# Fitting an antibody to a mixed surface on a DUF771 protein

How does a binder satisfy charged and greasy groups that sit side by side? The target, a DUF771 domain-containing protein from Carnobacteriaceae, presents acids and bases among aromatic rings on a patch of helices and loops. Covering those charges costs them their water, so an antibody Fv must offer something in return.

Target sequence: MQTLDIQVQVPEDHVLIKRTELDELKNNDLTGKVWEMKDLSQATRRSADWLKEYILYPYRSDLEAFVKYPRGKGDRWKFGAKQMSRWLEDHLEEVM

Starting Fv: VH: QVQLQQSGSEMARPGASVKLPCKASGDDFDSYGTHWVKQRHGHGPEWIGNIWINDEETNYAEKFKNKVTLTVDRSSRTVYMHLSRLTSEDSAVYYCTRFEGKGNQHYWGQGTSLTVSS VL: DILMTQTPLSLPVSLGDQASISCRSSQNFKSKLLLLSFEWYLQRPGQSPKLLIYKASNRASGVPDRFSGSGSGTDFTLKISRVEAEDLGIYYCFQSVGIPPTFGGGTKLEIK

In silico complex, binder last:
């Protein structure tokens, strides 16, 4: 697998997913861990609204295997943390 | 294929309320957000807020937070924008729009022209 | 709120001319991922806005290749290589990095 090599102009205060931030997630044991939206927002440094608009709904067919989409008011998002992190890393170029 | 159907014209008196529909036809109604945009004659568009159909979560621009409420009726596949305490400054065309998330196409309603006059 | 400043406000052209429209953002788009949230729209008279460019440089579905978008950081440019009558209208840049999303003030492309 070829690593995506992109030029990312980093704002001093955040990126969607920094290489170092993604590496930190890999250094934590994510096996079996379930994220909620606040965990995903924190890991990506993106708002829930941005993630819904640009990632979660556009790529639903890819993500449904490990993401529980809400089915009504008050229903919560659930994410397989390891699978979600891996998907983001693997598909950064396609998103871009 | 998504189509967003809006009413063409609405009239209201100052102080009243109005409820503007945006009816979706086509594919996956409840998988996307619906955004609302205000455009006064001779001015650029201005984002009002959005509603995510699936969980009914809403966001509003600060200037509209006490003016606008967004709701959804899933059975009629319709998003409603409720505008309250109308003034002449609320006279505008109001668009609903749905962002196609892979980016190459956005769906826009034809707009509702709201006239607030005594 | 993120300010989007367009220049010029009015751009008179002859058909066949090259046209160039600039947008400056108070948000620095130094991250390429932020560019997902930068777009250009055309609003023709009597119509709703129509997406021209998404991700700062990608043409939307059905947009002719005479349109191109470029830019990074705070400065973005839309170019039309040969203006046609159907290109007349008002062009808006747009960002949706945060809430609220904001449009530029518009650039009217019109026949001189």
């Amino acid at each position: 697998m070829q690593t995506l090599d992109i030029q990312v102009q980093v704002p001093e205060d955040h990126v969607l997913i920094k290489r170092t931030e993604l590496d930190e997630l890999k250094n934590n044991d994510l096996t079996g861990k379930v994220w909620e939206m606040k965990d995903l927002s924190q890991a990506t440094r993106r708002s829930a609204d941005w993630l819904k608009e640009y990632i979660l709904y556009p790529y639903r067919s890819d993500l449904e295997a490990f993401v529980k989409y809400p089915r009504g008011k008050g229903d919560r998002w659930k994410f397989g943390a390891k699978q979600m992190s891996r998907w983001l890393e693997d598909h950064l170029e396609e998103v871009m | 294929q998504v189509q967003l159907q809006q009413s063409g014209s609405e009239m209201a008196r100052p102080g009243a309320s109005v409820k503007l529909p945006c009816k979706a036809s086509g594919d996956d109604f409840d998988s996307y957000g619906t955004h609302w945009v205000k455009q006064r004659h001779g001015h650029g568009p201005e984002w009002i807020g959005n509603i995510w159909i699936n969980d009914e979560e809403t966001n509003y621009a600060e200037k509209f937070k006490n003016k606008v409420t967004l709701t959804v009726d899933r059975s009629s596949r319709t998003v409603y924008m409720h505008l309250s305490r109308l003034t002449s400054e609320d006279s505008a065309v109001y668009y609903c729009t749905r962002f196609e998330g892979k980016g190459n196409q956005h769906y826009w309603g034809q707009g509702t022209s709201l006239t607030v006059s005594s | 709120d993120i300010l989007m400043t367009q220049t010029p406000l009015s751009l008179p052209v002859s058909l066949g001319d090259q046209a160039s429209i600039s947008c400056r953002s108070s948000q620095n788009f130094k991250s390429k991922l932020l560019l997902l949230s930068f777009e250009w729209y055309l609003q023709r008279p009597g119509q709703s806005p129509k997406l021209l460019i998404y991700k700062a440089s990608n043409r939307a579905s059905g947009v002719p290749d005479r349109f191109s978008g470029s830019g990074s950081g705070t400065d973005f440019t839309l170019k039309i290589s040969r203006v046609e009558a159907e290109d007349l209208g008002i062009y808006y840049c747009f960002q949706s990095v945060g809430i609220p999303p904001t449009f530029g003030g518009g650039t009217k492309l019109e026949i001189k």

All structures and binding effects here are computed, judged from how a model rates the interface, and none is measured. Numbering runs sequentially along each chain. Antibody residues are marked heavy or light, and unmarked residues are the target's. Each trial modifies the current lead, initially the starting Fv, and is compared with it.

## Trial 1

What does heavy Glu56Ala/light Phe29Leu, in CDR-H2 and CDR-L1, do? Computed binding goes down sharply. Heavy Glu56 lies against Lys73 in the lead, while light Phe29 has no regular partner on the target. The mutant cannot be placed reliably, so its contacts offer no explanation, and either mutation could be responsible.

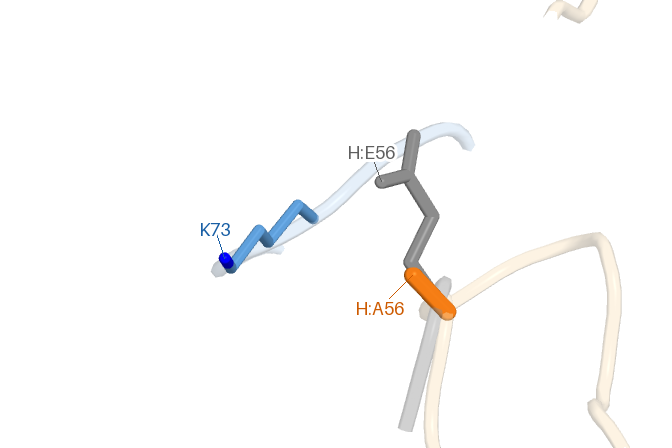
Heavy Glu56Ala near Lys73, with the old side chain gray, the new one orange and target residues blue, as in all close-ups. In every panel, a dashed line is a polar contact in that particular model; the discussion ignores those that don't recur across predictions.

## Trial 2

How does heavy Lys102Leu/light Lys30Thr, in CDR-H3 and CDR-L1, fare? It ranks far lower. Heavy Lys102 rests on Pro58 and Tyr59, but leucine keeps only Tyr59. Light position 30 holds no lasting contact either way. The antibody moves, losing contacts with Lys73, Glu53 and the Val95 backbone. Lysine's long reach may matter, though the pair prevents a firm assignment.

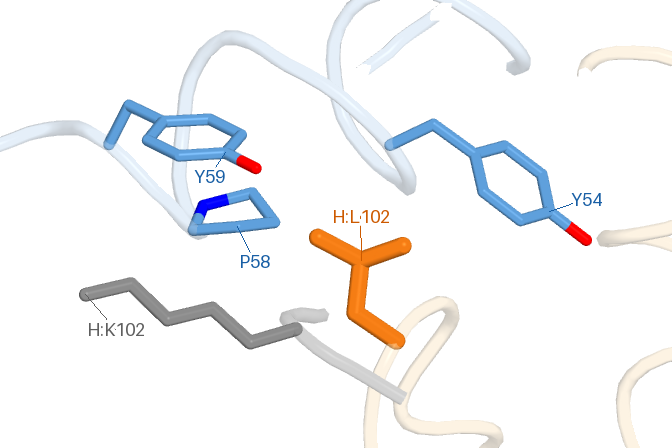
Heavy Lys102Leu beside Tyr54, Pro58 and Tyr59.

## Trial 3

What follows from heavy Asn59Asp/light Leu33Ile, in CDR-H2 and CDR-L1? The pair is predicted to be harmful. Heavy Asn59 hydrogen-bonds to Asp49, whereas aspartate puts one negative charge beside another, and the bond from heavy Asn50 to Asp49 also disappears. Light Ile33 keeps Met96 but trades Leu92 for Trp50. Repulsion is a plausible cause, although it is not tested alone.

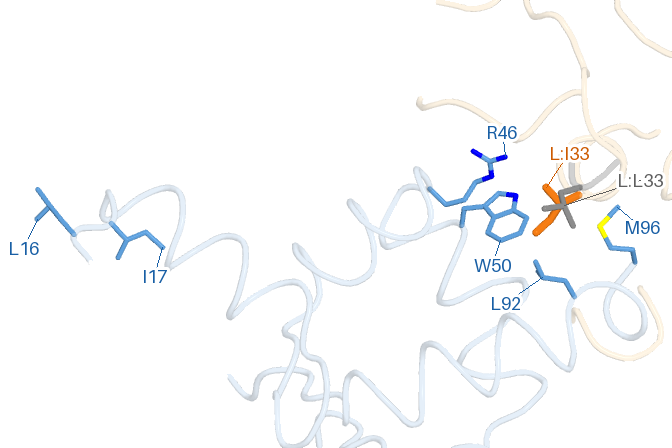
Light Leu33Ile near Arg46, Trp50, Leu92 and Met96.

## Trial 4

What happens with heavy Asp55Asn alone, in CDR-H2? Computed binding goes down. The neutral amide still touches Pro70 but cannot keep the aspartate's salt bridge to Lys52. Heavy Glu57 takes over that bridge without rescuing the design, which suggests that the aspartate offers something more than a partner for Lys52.

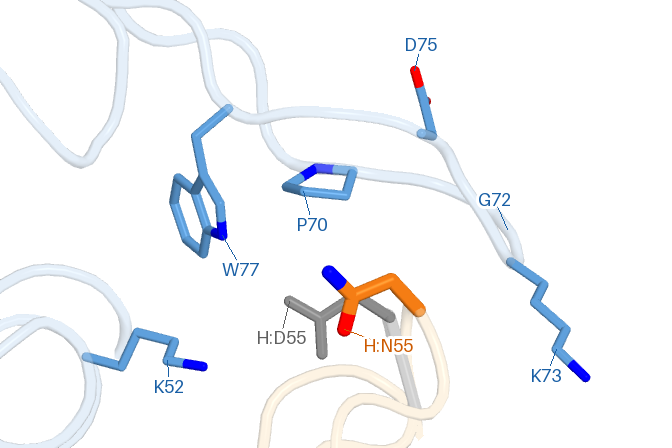
Heavy Asp55Asn near Lys52, Pro70 and Lys73.

## Trial 5

Where does heavy Ser31Asn/Glu57Asn, in CDR-H1 and CDR-H2, leave the design? It ranks higher and becomes the current lead. Heavy Ser31 only grazes Tyr57 and Arg60, while the longer asparagine leans on the ring and hydrogen-bonds to the arginine. Heavy Asn57 turns a marginal contact with Lys52 into a hydrogen bond, and light Leu36 gains a backbone bond to Tyr54.

These additions seem to outweigh losing the heavy Asp55 salt bridge and the heavy Glu56 contact with Lys73. Neither mutation can claim the gain alone.

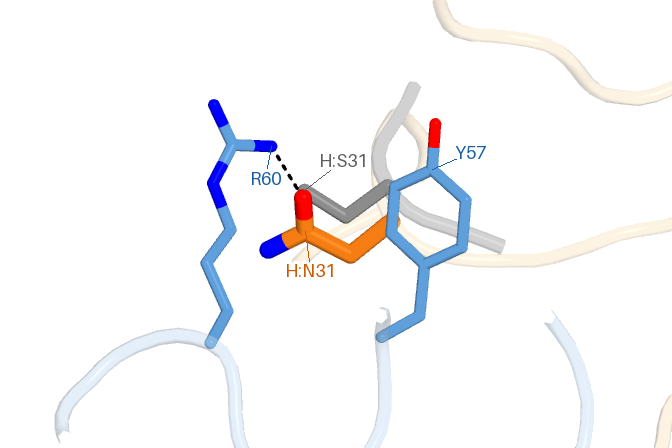
Heavy Ser31Asn beside Tyr57 and Arg60.

## Trial 6

With that lead, what does heavy Asp55Thr do? It is predicted to be very harmful. Threonine retains the Pro70 contact, but heavy Asn54 loses Tyr57 and its backbone bond to Gly72, and heavy Asn57 lets go of Lys52. Since this lead already lacks the aspartate's salt bridge, the aspartate probably helps hold CDR-H2 in a shape that positions its neighbors.

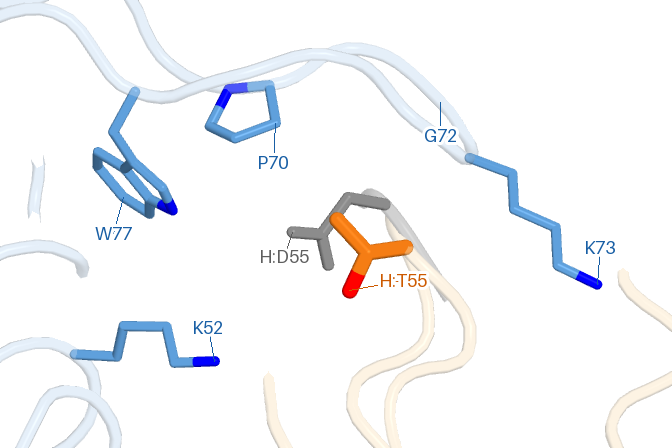
Heavy Asp55Thr near Lys52, Pro70 and Gly72.

## Trial 7

What comes of heavy Asn31Thr/light Ile99Ser, in CDR-H1 and CDR-L3? Computed binding hardly moves, and the lead stays. Heavy Thr31 keeps Tyr57 but drops the Arg60 hydrogen bond, and the small light Ser99 no longer reaches Asp49. Heavy Trp52 and light Leu33 shed some packing, while light Ser37 gains Tyr54. Neither the Arg60 bond nor the isoleucine contact looks essential.

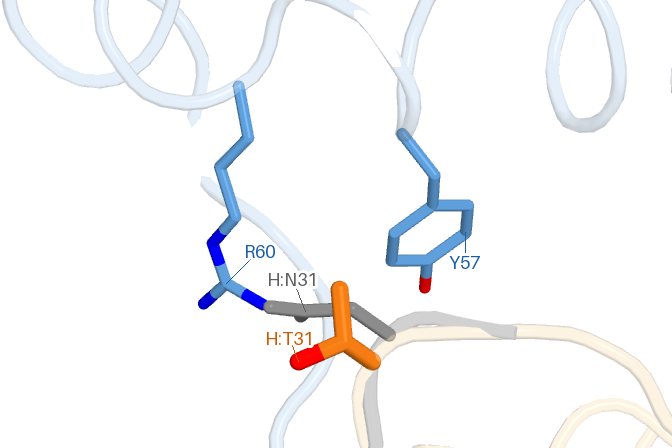
Heavy Asn31Thr beside Tyr57 and Arg60.

## Trial 8

How does heavy Asp55Pro/light Leu33Tyr compare? It ranks much lower. In the lead, heavy Asp55 meets Pro70, and light Leu33 nestles among Arg46, Trp50, Leu92 and Met96. The mutant yields no trustworthy arrangement to inspect. Proline could distort CDR-H2, tyrosine could crowd the leucine's niche, or both.

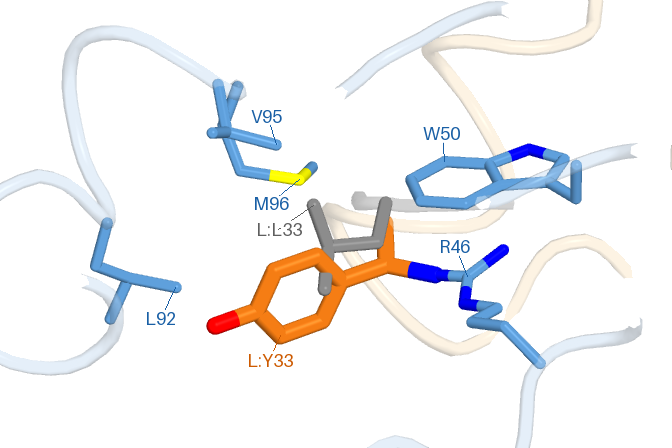
Light Leu33Tyr among Arg46, Trp50, Leu92, Val95 and Met96.

## Trial 9

What is the effect of heavy Gly101Pro, in CDR-H3? It is predicted to be harmless but no real help, so the lead is unchanged. Glycine only skims Glu53 and Pro58. Proline's ring settles against Tyr54 and Pro58, and heavy Lys102 gains a hydrogen bond to the Pro58 backbone. The added contacts do not explain the flat result.

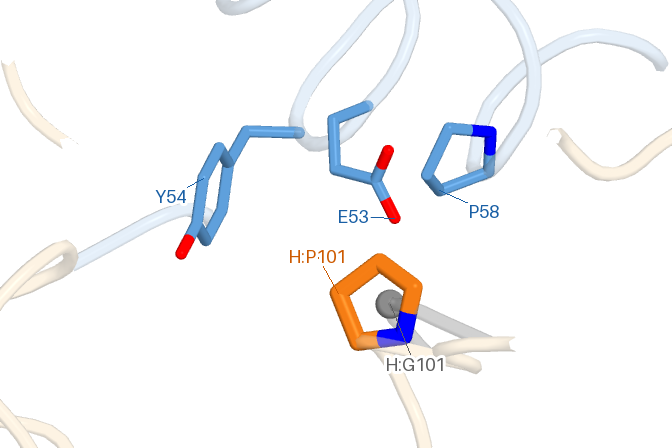
Heavy Gly101Pro near Glu53, Tyr54 and Pro58.

## Trial 10

What about heavy Phe99Leu/light Lys32Arg, in CDR-H3 and CDR-L1? The pair ranks level with the lead and is not kept. Heavy Leu99 holds Glu53 but loses the phenylalanine's contact with Tyr54. Light Arg32 stays on Met96 and adds a salt bridge to Glu93. Other contacts come and go, including a lost bond from light Lys55 to Met96, so gains and losses may cancel.

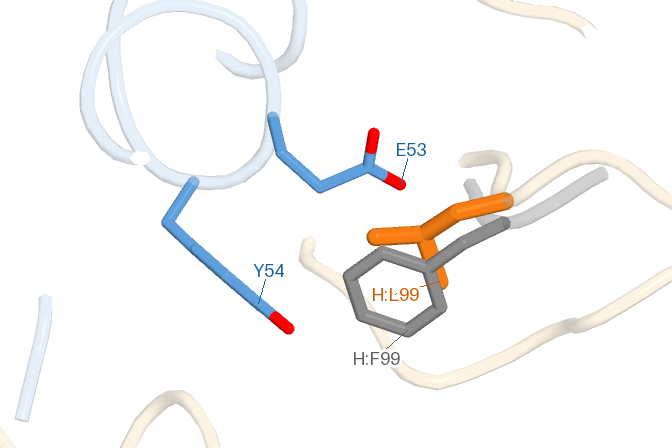
Heavy Phe99Leu beside Glu53 and Tyr54.

## Trial 11

What does heavy Gly101Ala bring? Computed binding goes up, making this the current lead. The new methyl group sits against Tyr54, which glycine does not reach. Heavy Glu56 regains Lys73, though light Lys55 loosens its hold on Val95 and Met96. Proline also reaches Tyr54 without benefit, so alanine's advantage may lie in filling the space without proline's backbone constraints.

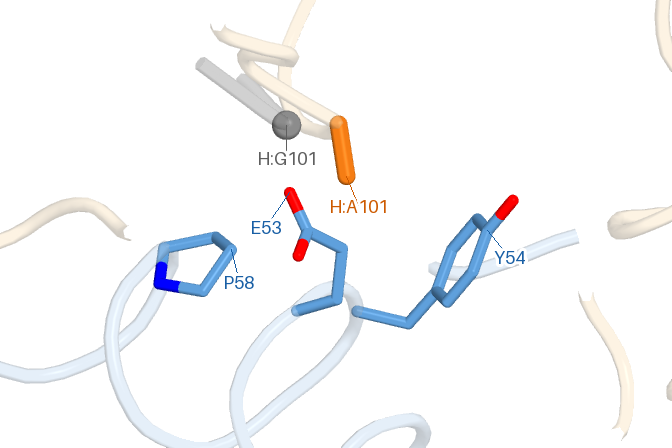
Heavy Gly101Ala near Glu53, Tyr54 and Pro58.

## Trial 12

How does CDR-L1 respond to light Leu34Arg/Ser37Lys? The predicted harm is large. Light Leu34 lies along Arg46, but arginine leaves that partner and only brushes Glu93. Light Lys37 touches Tyr54 in place of serine's hydrogen bond to Trp50. The antibody slides, and light Lys32 and light Leu33 lose contacts. Long, positive side chains may fit poorly beside Arg46 and these rings, though their separate effects are unknown.

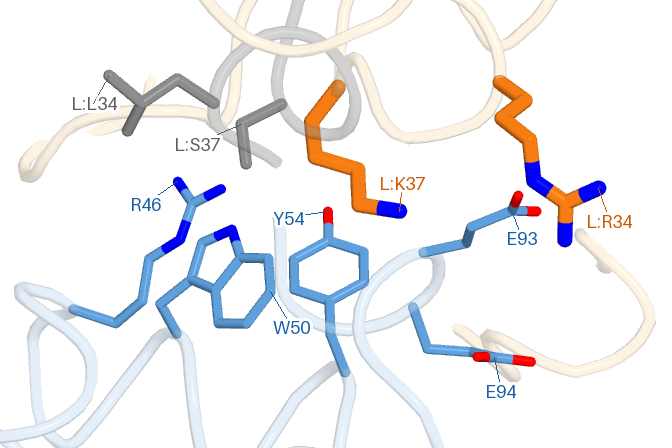
Light Leu34Arg/Ser37Lys near Arg46, Trp50, Tyr54 and Glu93.

## Trial 13

What results from heavy Ala101Trp/light Lys55Met, in CDR-H3 and CDR-L2? Computed binding goes down steeply. Tryptophan spreads over Tyr54, Pro58 and Tyr59, but heavy Phe99 and light Leu36 lose contacts with Tyr54, even as light Ser96 gains a bond to it. Light Met55 lacks lysine's amino group and forfeits the hydrogen bond to the Met96 backbone. Crowding, that missing bond, or both could be the cause.

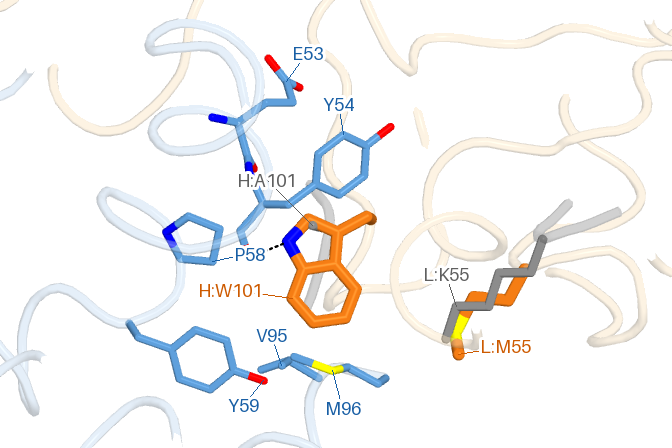
Heavy Ala101Trp/light Lys55Met near Tyr54, Pro58, Tyr59 and Met96.

## Trial 14

How does heavy Thr34Ile/Asn54Ala, in CDR-H1 and CDR-H2, turn out? It is predicted to be helpful and becomes the current lead. Heavy Asn54 by now only skirts Tyr57, Arg60 and the Pro70 loop, whereas alanine restores the backbone-to-backbone bond with Gly72. Light Ser96 bonds to Tyr54, and light Leu33 leaves Arg46.

Heavy position 34 has no consistent target contact before or after. The smaller alanine may let the backbones meet, but isoleucine could also help from within the antibody.

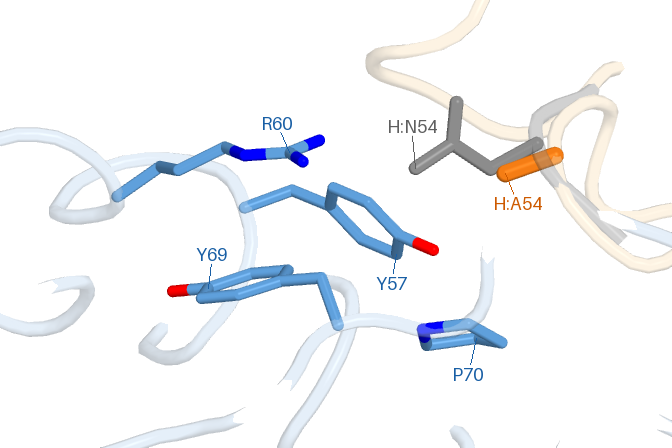
Heavy Asn54Ala near Tyr57, Arg60 and Pro70.

## Trial 15

What changes with heavy Asn57Gln/Phe99Tyr? Computed binding holds steady, and the lead remains. The longer heavy Gln57 gives up the hydrogen bond to Lys52 and scarcely reaches it. Heavy Tyr99 covers Glu53 and Tyr54 as phenylalanine does. Unless the effects offset each other, the Lys52 bond is dispensable and the extra hydroxyl is tolerated.

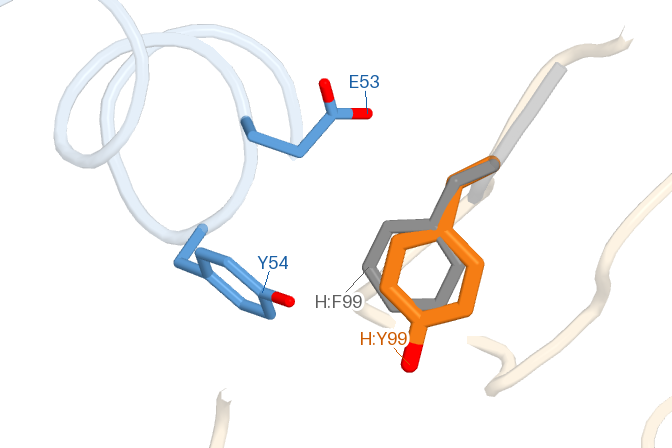
Heavy Phe99Tyr beside Glu53 and Tyr54.

## Trial 16

What does heavy Asn50Lys/Asp55Gly do in CDR-H2? It ranks far lower. Heavy Lys50 replaces a hydrogen bond to Asp49 with salt bridges to Asp49 and Glu53, yet heavy Trp52 and heavy Asn59 lose contacts with Asp49. Heavy Gly55 merely grazes the Pro70 loop, and heavy Asn57 releases Lys52. Lysine may disturb the network around Asp49, but losing heavy Asp55 could suffice, given the earlier single mutations.

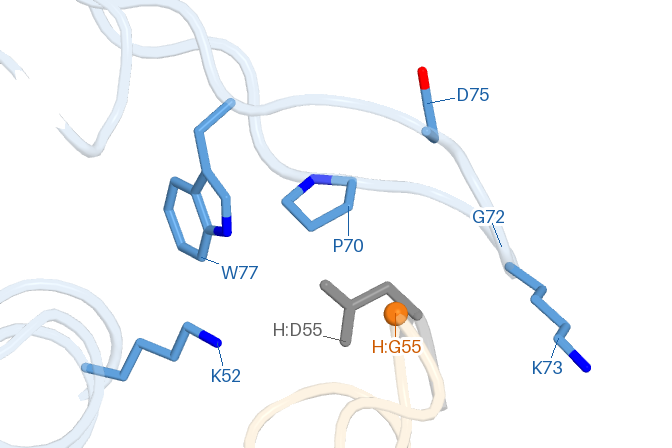
Heavy Asp55Gly near Lys52, Pro70, Gly72 and Lys73.

## The resulting design

The best design is the lead from trial 14, carrying heavy Ser31Asn/Thr34Ile/Asn54Ala/Glu57Asn/Gly101Ala and the original light chain. Its predicted binding is far better than the starting Fv's, and its interface is modelled with confidence.

Final Fv: VH: QVQLQQSGSEMARPGASVKLPCKASGDDFDNYGIHWVKQRHGHGPEWIGNIWIADENTNYAEKFKNKVTLTVDRSSRTVYMHLSRLTSEDSAVYYCTRFEAKGNQHYWGQGTSLTVSS VL: DILMTQTPLSLPVSLGDQASISCRSSQNFKSKLLLLSFEWYLQRPGQSPKLLIYKASNRASGVPDRFSGSGSGTDFTLKISRVEAEDLGIYYCFQSVGIPPTFGGGTKLEIK

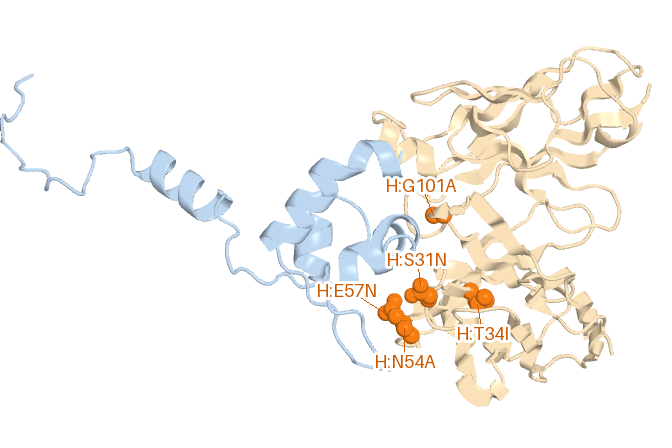
The final complex, with the target pale blue, the binder pale orange and side chains that differ from the start as orange spheres.

## What does this target want?

The predictions favor neutral hydrogen-bonding partners for the target's acids: heavy Asn50, Trp52 and Asn59 around Asp49, and heavy His35 at Glu53. In CDR-H2 they favor aspartate at heavy position 55, where every replacement tried ranks lower, alone or paired. Heavy Ala54, introduced with heavy Ile34, accompanies a backbone bond to Gly72. Asparagines at heavy positions 31 and 57 help as a pair, though neither hydrogen bond appears indispensable.

Against Tyr54, the models prefer a small alanine at heavy position 101, while heavy position 99 accepts phenylalanine, tyrosine or leucine in the pairs tried. The best design also keeps heavy Lys102 on Pro58 and Tyr59, and light Leu33, Leu34 and Leu36 across the patch around Arg46, Trp50 and Met96. Light Ser37 bonds to Trp50, and light Lys55 to the Met96 backbone.

With the caution that these come from paired mutations, the predictions argue against an acid beside Asp49, tryptophan at heavy position 101, and bulky or positive replacements at light positions 33, 34 and 37. Above all, they favor close fits that preserve neighboring contacts, since extra salt bridges or a larger contact area do not reliably raise computed binding.